# Shaping a minibinder against a DUF2218 protein

A lone tryptophan sits near the end of the target, a DUF2218 domain-containing protein from Actinomycetes, in a site built from both strands and helices. Our 64-residue minibinder brings one strand and two helices to meet it. Every structure and outcome here is computed, not measured.

Target: MATDAPARYAKQLGSHLGRRLTVVNEDSATRILFDGGECRLVCGDNALHMYASGSSEEVLDRIEDVVGRHLERFGARAGLVVNWVR

Starting binder: SSREMTITVDYKGNPEIAEMLILYLIALLLYVEAEGDEEEEREIRRMIEEMERELERLIKEAQQ

Predicted starting complex, target first:
């Protein structure tokens, strides 16, 4: 039986989302809206792309630092390829 | 002002991995936005660690 882990985590995340982030599912992207910015997640054939935009360089720097650090550490450990483009 | 950055993460064509990666990225963004709320940061960090373990498991299974 396939696990239902995505549904479980979506429920757990839901308890934190409404005050901080709005998640909008579109046909070609998942948009994540927050005060000061937006991230778009796009599924490609073999890759997930994240595009971030924000009202300040500080917001973007924090997103890059936090997200990038976790993805680089995790990707190296898990055998995923993570690339940054600016 | 506006600045684009692109993160390409290879999920090896597995839709369950892609779904978990989306949720993982949302959790990381929540972590960024929860700065200053120590209790919430702790809860989100715990979820991030659990998601990383689940993703590692799924990826290893997909490689077999």
């Amino acid at each position: 039986m396939a696990t239902d882990a995505p549904a479980r985590y979506a429920k757990q995340l839901g308890s934190h989302l409404g005050r901080r982030l709005t998640v909008v599912n579109e046909d070609s992207a998942t948009r994540i809206l927050f005060d000061g910015g937006e991230c778009r997640l796009v599924c490609g054939d073999n890759a997930l792309h994240m595009y971030a935009s924000g009202s300040s360089e500080e917001v973007l720097d924090r997103i890059e630092d936090v997200v990038g650090r976790h993805l680089e550490r995790f990707g190296a450990r898990a055998g995923l390829v993570v690339n940054w483009v600016r | 002002s506006s600045r684009e950055m692109t993160i390409t993460v290879d999920y090896k064509g597995n839709p369950e991995i892609a779904e978990m990666l989306i949720l993982y990225l949302i959790a990381l963004l929540l972590y960024v936005e929860a700065e200053g709320d120590e209790e919430e940061e702790r809860e989100i960090r715990r979820m991030i660690e659990e998601m990383e373990r689940e993703l590692e498991r799924l990826i290893k299974e997909a490689q077999q």

Each step edits the current lead, initially the starting binder. Edited positions are the binder's; residues written in three-letter form are the target's unless marked otherwise.

## Step 1

Problem: Would alanine 18 to glutamate, glutamate 40 to tryptophan and methionine 47 to tryptophan hurt the binder's grip?

Solution: No, predicted binding holds steady, and the lead stays. Position 18 reaches Cys43 and position 47 adds His16, but position 40 gives up salt bridges to Arg19 and Arg20. Gains and losses may cancel.

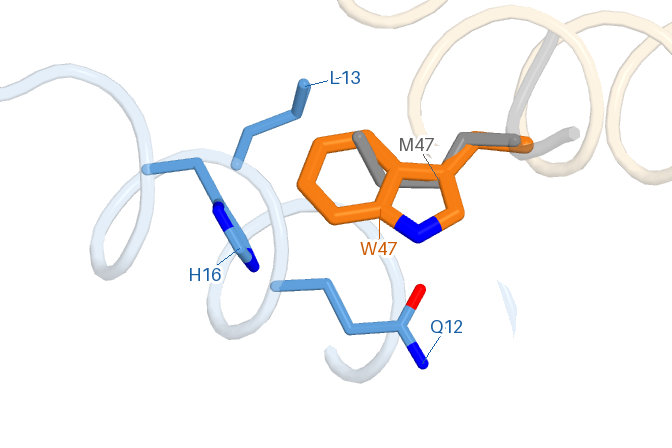
Methionine 47 to tryptophan beside Gln12, Leu13 and His16, with the old side chain gray, the new orange and target residues blue. The close-ups each come from a single predicted structure, whose polar contacts are dashed; the text counts only contacts that most of the models share.

## Step 2

Problem: Are methionine 20 to leucine and isoleucine 59 to valine predicted to strengthen binding?

Solution: No, it appears comparable, so neither is kept. Position 20 leaves Ala5 and Pro6 but holds Tyr9, while position 59 leaves Ala78 but holds Leu80. The lost contacts seem dispensable.

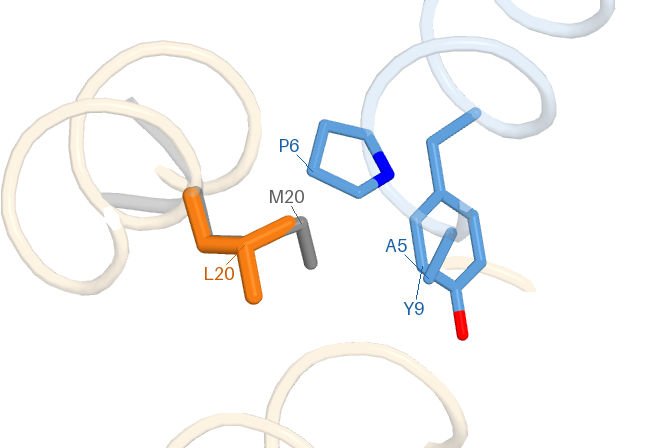
Methionine 20 to leucine near Ala5, Pro6 and Tyr9.

## Step 3

Problem: Would serine 2 to alanine, leucine 30 to methionine and aspartate 37 to glutamate make binding worse or better?

Solution: Neither, by prediction, and the lead stands. Position 2 still only grazes the target, the methionine trades Arg20 for Leu13, and the longer acid preserves the salt bridge to Arg20.

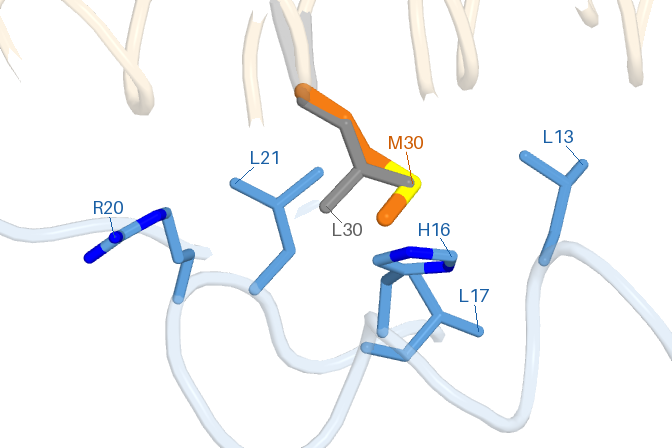
Leucine 30 to methionine among Leu13, His16, Leu17, Arg20 and Leu21.

## Step 4

Problem: Do isoleucine 22 to arginine and leucine 29 to phenylalanine make a stronger binder?

Solution: No, it is modelled to bind about as well and is set aside. The ring adds Phe34, Met50 and Val67 to its hydrophobic neighbours. The arginine swaps packing against Leu41 and Leu48 for hydrogen bonds to Asn25 and Thr30, perhaps offsetting that gain.

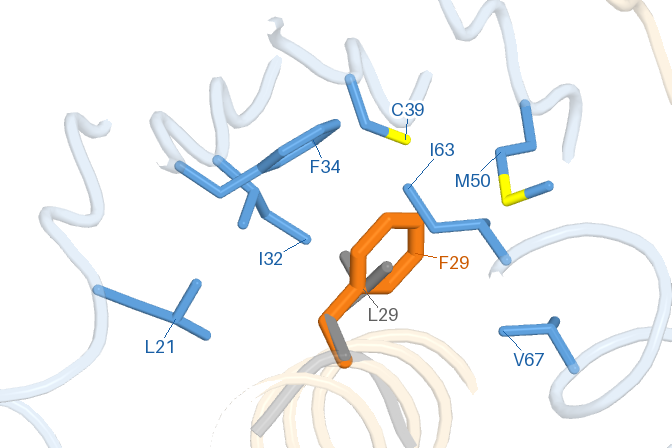
Leucine 29 to phenylalanine among Ile32, Phe34, Cys39, Met50, Ile63 and Val67.

## Step 5

Problem: Would arginine 3 to leucine, glutamate 4 to serine and isoleucine 7 to methionine hurt the grip?

Solution: No, they are predicted to improve it, and all three enter the current lead. Position 3 loses salt bridges to Glu57, Asp61 and Glu64, but no longer holds a positive charge beside Arg86, and now packs against Trp84. The serine meets Tyr51, and the methionine moves from Leu71 to Leu48 and Leu80.

The three positions also form backbone hydrogen bonds with Ala52, Val85 and Leu48. Better pairing with the target's strands is a plausible explanation, though no edit is tested alone.

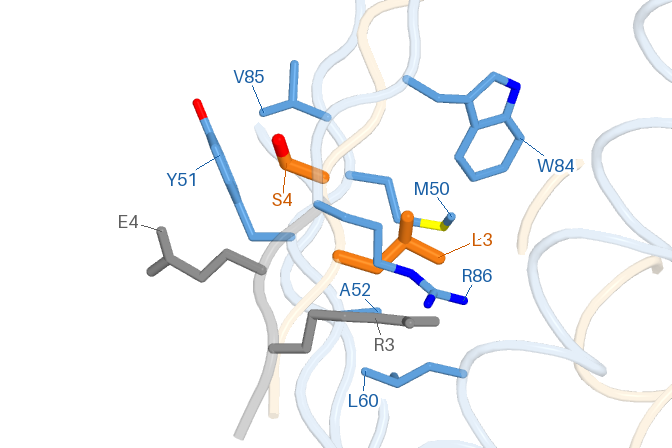
Arginine 3 to leucine and glutamate 4 to serine near Tyr51, Trp84 and Arg86, with the old binder laid onto the new pose.

## Step 6

Problem: Are serine 1 to glutamine and glutamate 16 to leucine predicted to tighten binding?

Solution: No, it looks comparable, and the lead is unchanged. Position 1 loses its hydrogen bond to Glu57 but keeps its backbone bond to Gly54. Position 16 exchanges a hydrogen bond to the Thr3 backbone for packing against Ala2.

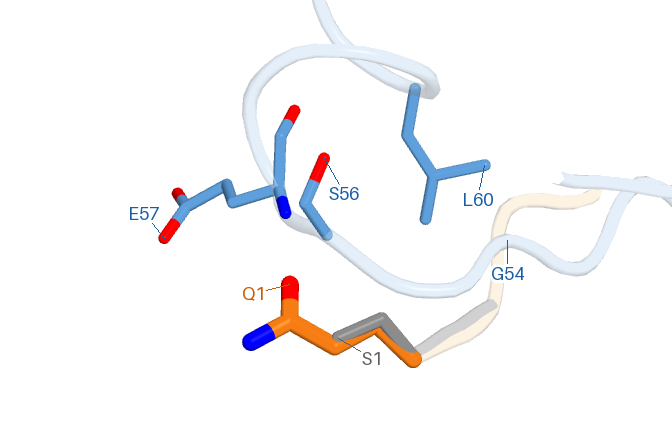
Serine 1 to glutamine beside Gly54, Ser56, Glu57 and Leu60.

## Step 7

Problem: Would glutamate 33 to valine and glutamate 43 to aspartate leave the binder worse or better?

Solution: Neither, in the model, so both are dropped. The valine retains Arg20 and Phe34, adding Leu21 and a backbone hydrogen bond to Arg20. The shorter acid still reaches His16.

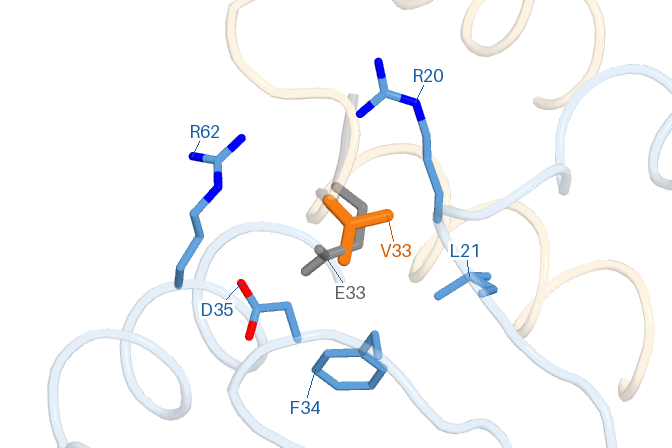
Glutamate 33 to valine near Arg20, Leu21 and Phe34.

## Step 8

Problem: Do arginine 57 to phenylalanine and isoleucine 59 to alanine give a stronger binder?

Solution: No, a weaker one is predicted, and the lead stays. Both positions, on the second helix, have little or no target contact before or after. The cause may be indirect, since the binder's distant Tyr11 loses hydrogen bonds to the Gly44 and Asp45 backbone.

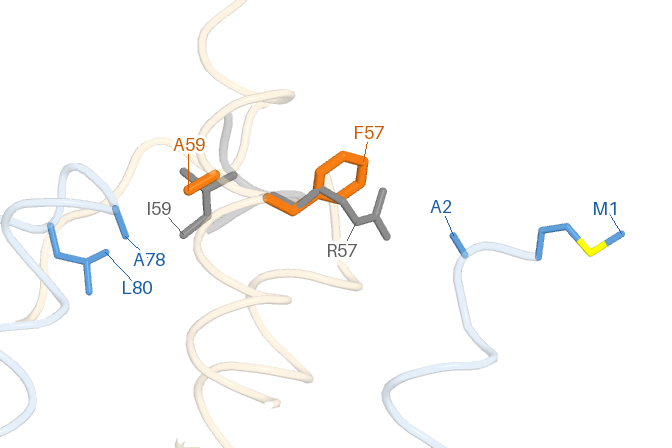
Isoleucine 59 to alanine and arginine 57 to phenylalanine, shown with Met1, Ala2, Ala78 and Leu80.

## Step 9

Problem: Would methionine 5 to leucine and glutamate 16 to histidine loosen the grip?

Solution: Yes, predicted binding weakens, and neither is kept. The leucine holds Met50, Leu71 and Trp84 but loses Val82, suggesting that methionine's reach suits this pocket. The histidine loses Pro6 and the hydrogen bond to Thr3, so either edit could be responsible.

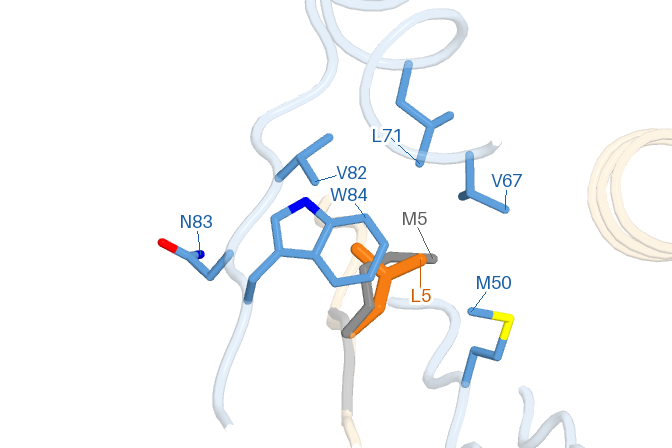
Methionine 5 to leucine among Met50, Leu71, Val82 and Trp84.

## Step 10

Problem: Are glutamate 16 to glutamine and leucine 28 to threonine predicted to strengthen binding?

Solution: No, it appears weaker, so the lead stands. The glutamine shifts its hydrogen bond from Thr3 to Ala2, and the threonine still touches Val67 and His70. Threonine suits helices poorly, which may matter, but the contacts give no clear explanation.

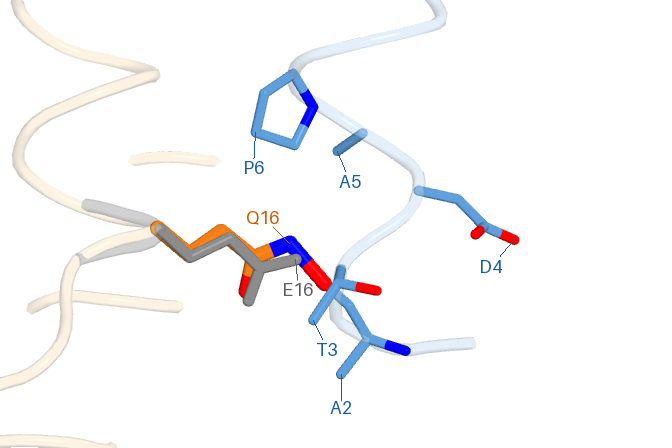
Glutamate 16 to glutamine beside Ala2, Thr3 and Pro6.

## Step 11

Problem: Would serine 1 to aspartate, glycine 13 to methionine and glutamate 43 to leucine make binding worse or better?

Solution: Neither is predicted, and none is kept. The aspartate retains only the backbone bond to Gly54, and the leucine stays against His16. The methionine finds Asn46 and Ala47, while the binder's neighbouring Tyr11 loses its hold on that loop, possibly an even trade.

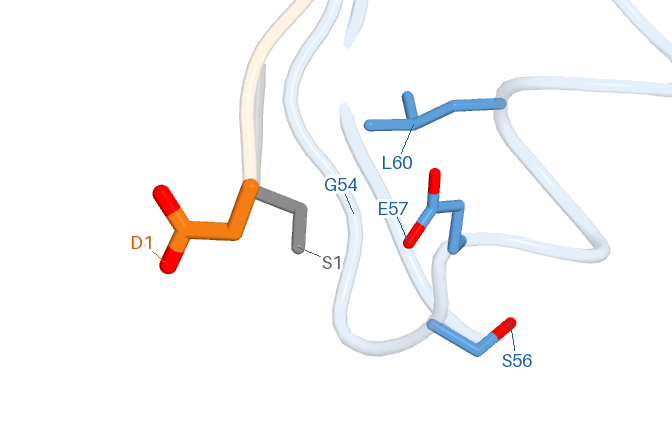
Serine 1 to aspartate near Gly54, Glu57 and Leu60.

## Step 12

Problem: Do leucine 3 to valine, methionine 7 to tryptophan and valine 9 to lysine make a stronger binder?

Solution: No, it is predicted to be far weaker and is discarded. The shorter valine loses Leu60, Glu64 and Arg86. The tryptophan adds Leu71 and Phe74, and the lysine still touches Leu80. All three keep their backbone bonds, so poor side-chain fit is a reasonable suspicion.

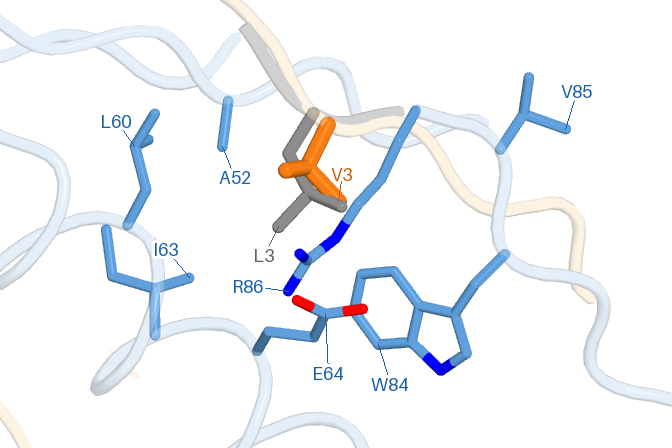
Leucine 3 to valine near Leu60, Glu64, Trp84 and Arg86.

## Step 13

Problem: Would glutamate 16 to leucine and arginine 45 to glutamate hurt the grip?

Solution: No, the predicted grip improves, and both join the current lead. The leucine lies against Ala2, Thr3 and Pro6. Position 45, previously without a steady partner, now hydrogen bonds to His70 and forms a salt bridge with Arg73. Since the same leucine brings no gain in step 6, the charge reversal is the likelier contributor.

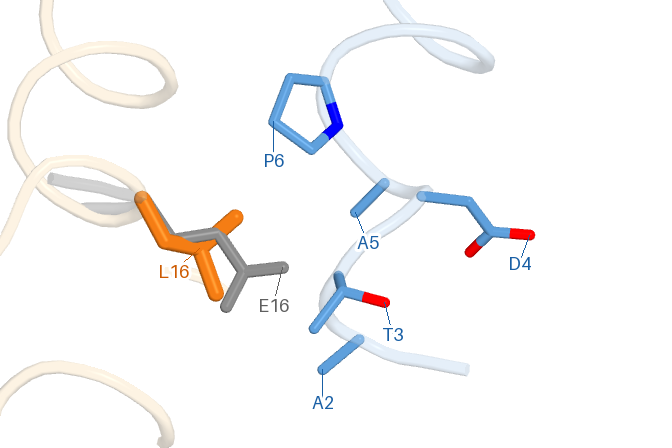
Glutamate 16 to leucine against Ala2, Thr3 and Pro6.

## Step 14

Problem: Are glutamate 33 to glycine, aspartate 37 to glutamate and glutamate 45 to proline predicted to tighten binding?

Solution: No, it appears weaker, and the lead stays. The glycine sheds packing against Arg20, Leu21 and Phe34, position 37 loses its salt bridge to Arg20, and the proline abandons His70 and Arg73. Glycine and proline may also unsettle their helices.

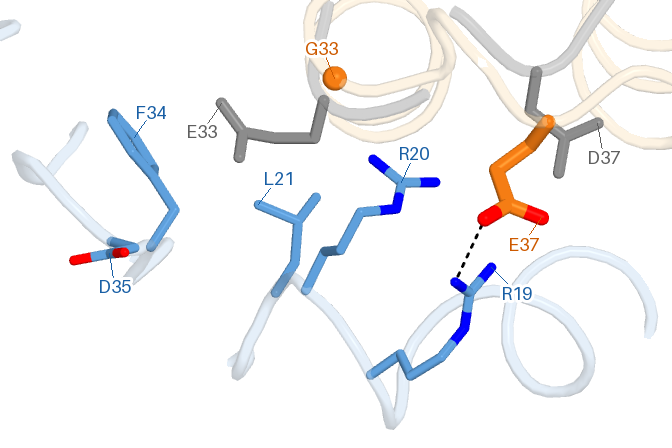
Glutamate 33 to glycine and aspartate 37 to glutamate near Arg19, Arg20, Leu21 and Phe34.

## Step 15

Problem: Would valine 9 to leucine, glycine 13 to asparagine and arginine 57 to valine leave binding worse or better?

Solution: Worse, by prediction, so all are dropped. The leucine keeps valine's contacts with Asn46 and Leu80, and the other positions hardly engage the target either way. These contacts do not explain the loss, though the binder's Tyr11 again releases Gly44.

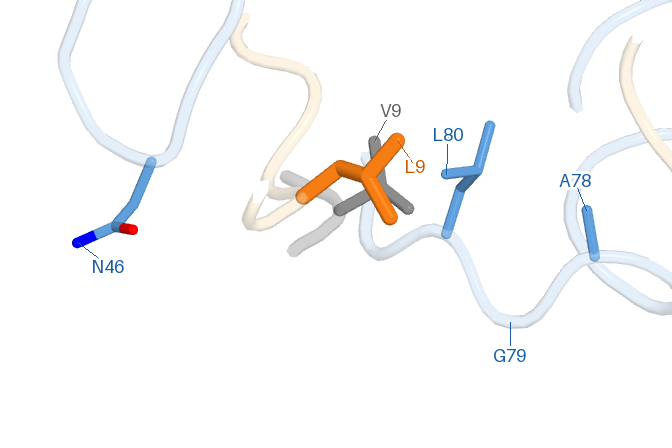
Valine 9 to leucine near Asn46 and Leu80.

## Step 16

Problem: Do serine 1 to glutamine and leucine 25 to isoleucine give a stronger binder?

Solution: No, a far weaker one is expected, and the lead stands. The glutamine loses the hydrogen bond to Glu57, but step 6 tolerates that. Suspicion falls on the isoleucine, which keeps Leu41 yet loses Leu48, perhaps because its branch sits closer to the helix backbone.

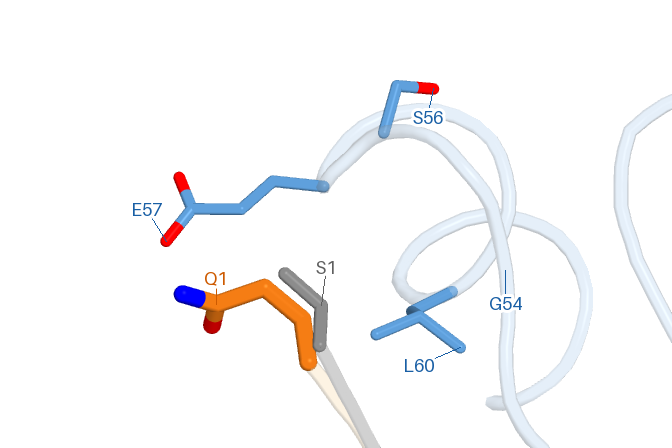
Serine 1 to glutamine near Gly54 and Glu57.

## Step 17

Problem: Would tyrosine 11 to tryptophan, leucine 29 to tryptophan and glutamate 56 to aspartate hurt the grip?

Solution: Yes, modelled binding weakens, and none is kept. Position 11 trades its hydrogen bond to Gly44 for one to Asn46. Position 29 adds Phe34, Met50 and Ala52, possibly crowding its pocket. The shorter acid loses its salt bridge to Arg77, as does the binder's Glu52.

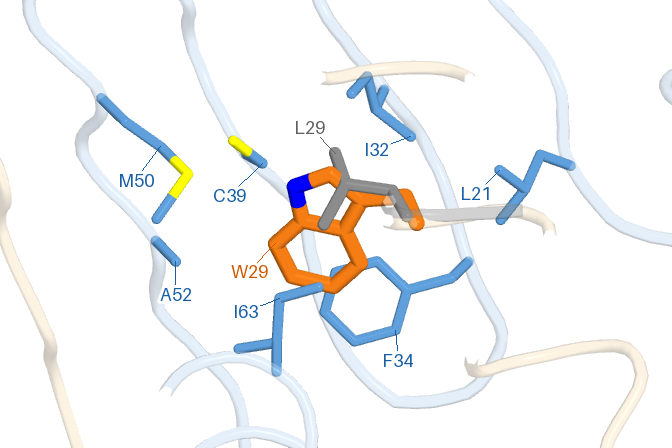
Leucine 29 to tryptophan among Ile32, Phe34, Cys39, Met50, Ala52 and Ile63.

## Step 18

Problem: Are serine 1 to glutamine, glutamate 19 to alanine and leucine 28 to glutamine predicted to strengthen binding?

Solution: Yes, it appears stronger, and this becomes the current lead. Position 1 replaces its hydrogen bond to Glu57 with packing against Ser56 and Glu57. Position 19 keeps Pro6, and position 28 keeps Val67 and His70.

Nearby, the binder's Ala18 and Ala27 reach Cys43 and Leu13, and its Tyr24 hydrogen bonds to the His70 backbone. The first helix may be settling more snugly, though no single edit earns the credit.

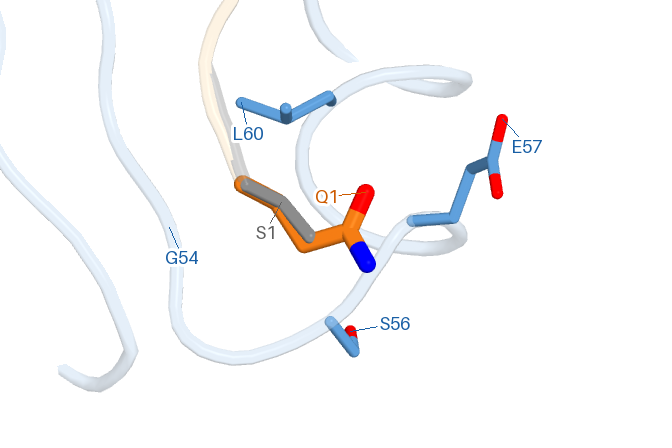
Serine 1 to glutamine beside Gly54, Ser56 and Glu57.

## Step 19

Problem: Would glutamate 33 to leucine and isoleucine 44 to asparagine make binding worse or better?

Solution: Far worse, in the prediction, so both are discarded. The leucine leaves Arg20, backbone bond included, and meets Leu21 and Ile63, while the asparagine loses His16. Valine is tolerated at position 33 in step 7, so losing the charge alone seems an unlikely cause.

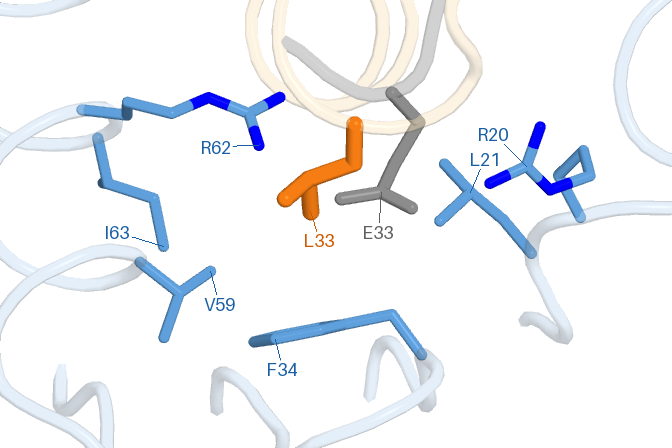
Glutamate 33 to leucine near Arg20, Leu21, Phe34 and Ile63.

## What the target wants

The best design comes from step 18 and also carries the edits of steps 5 and 13. It is predicted to bind far better than the start, with a confidently modelled interface.

Final binder: QSLSMTMTVDYKGNPLIAAMLILYLIAQLLYVEAEGDEEEEREIERMIEEMERELERLIKEAQQ

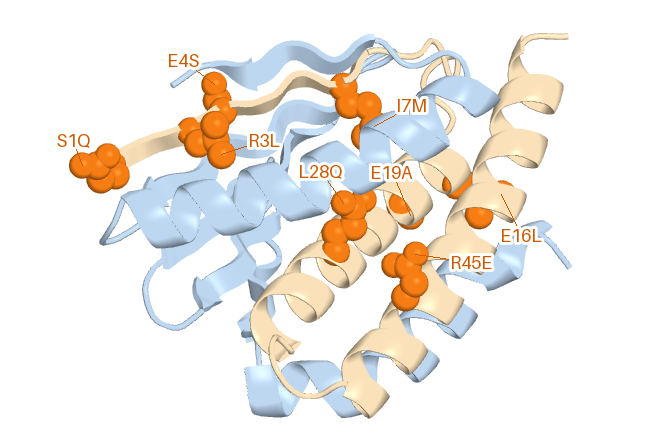
The final complex, target pale blue and binder pale orange, with side chains changed from the start as orange spheres.

The predictions favor a binder strand that pairs with the target's backbone, with leucine at 3 and methionines at 5 and 7 packing around Trp84, Leu71 and Leu80. Tyrosine at 11 holds the loop from Gly44 to Ala47.

On the first helix, they favor leucines at 25, 29 and 30 against the target's hydrophobic residues, tyrosine at 24 beside Phe74, and room for alanine at 19 and glutamine at 28. On the second, isoleucine at 44 meets His16, while glutamates at 40, 45, 52 and 56 answer Arg19, Arg20, Arg73 and Arg77.

Because edits come in groups, the warnings are inferences. The predictions discourage arginine or valine at 3, isoleucine at 25, asparagine at 44, glycine at 33 and proline at 45. They also give no reason to add tryptophans, which touch more of the target without improving any design that carries them.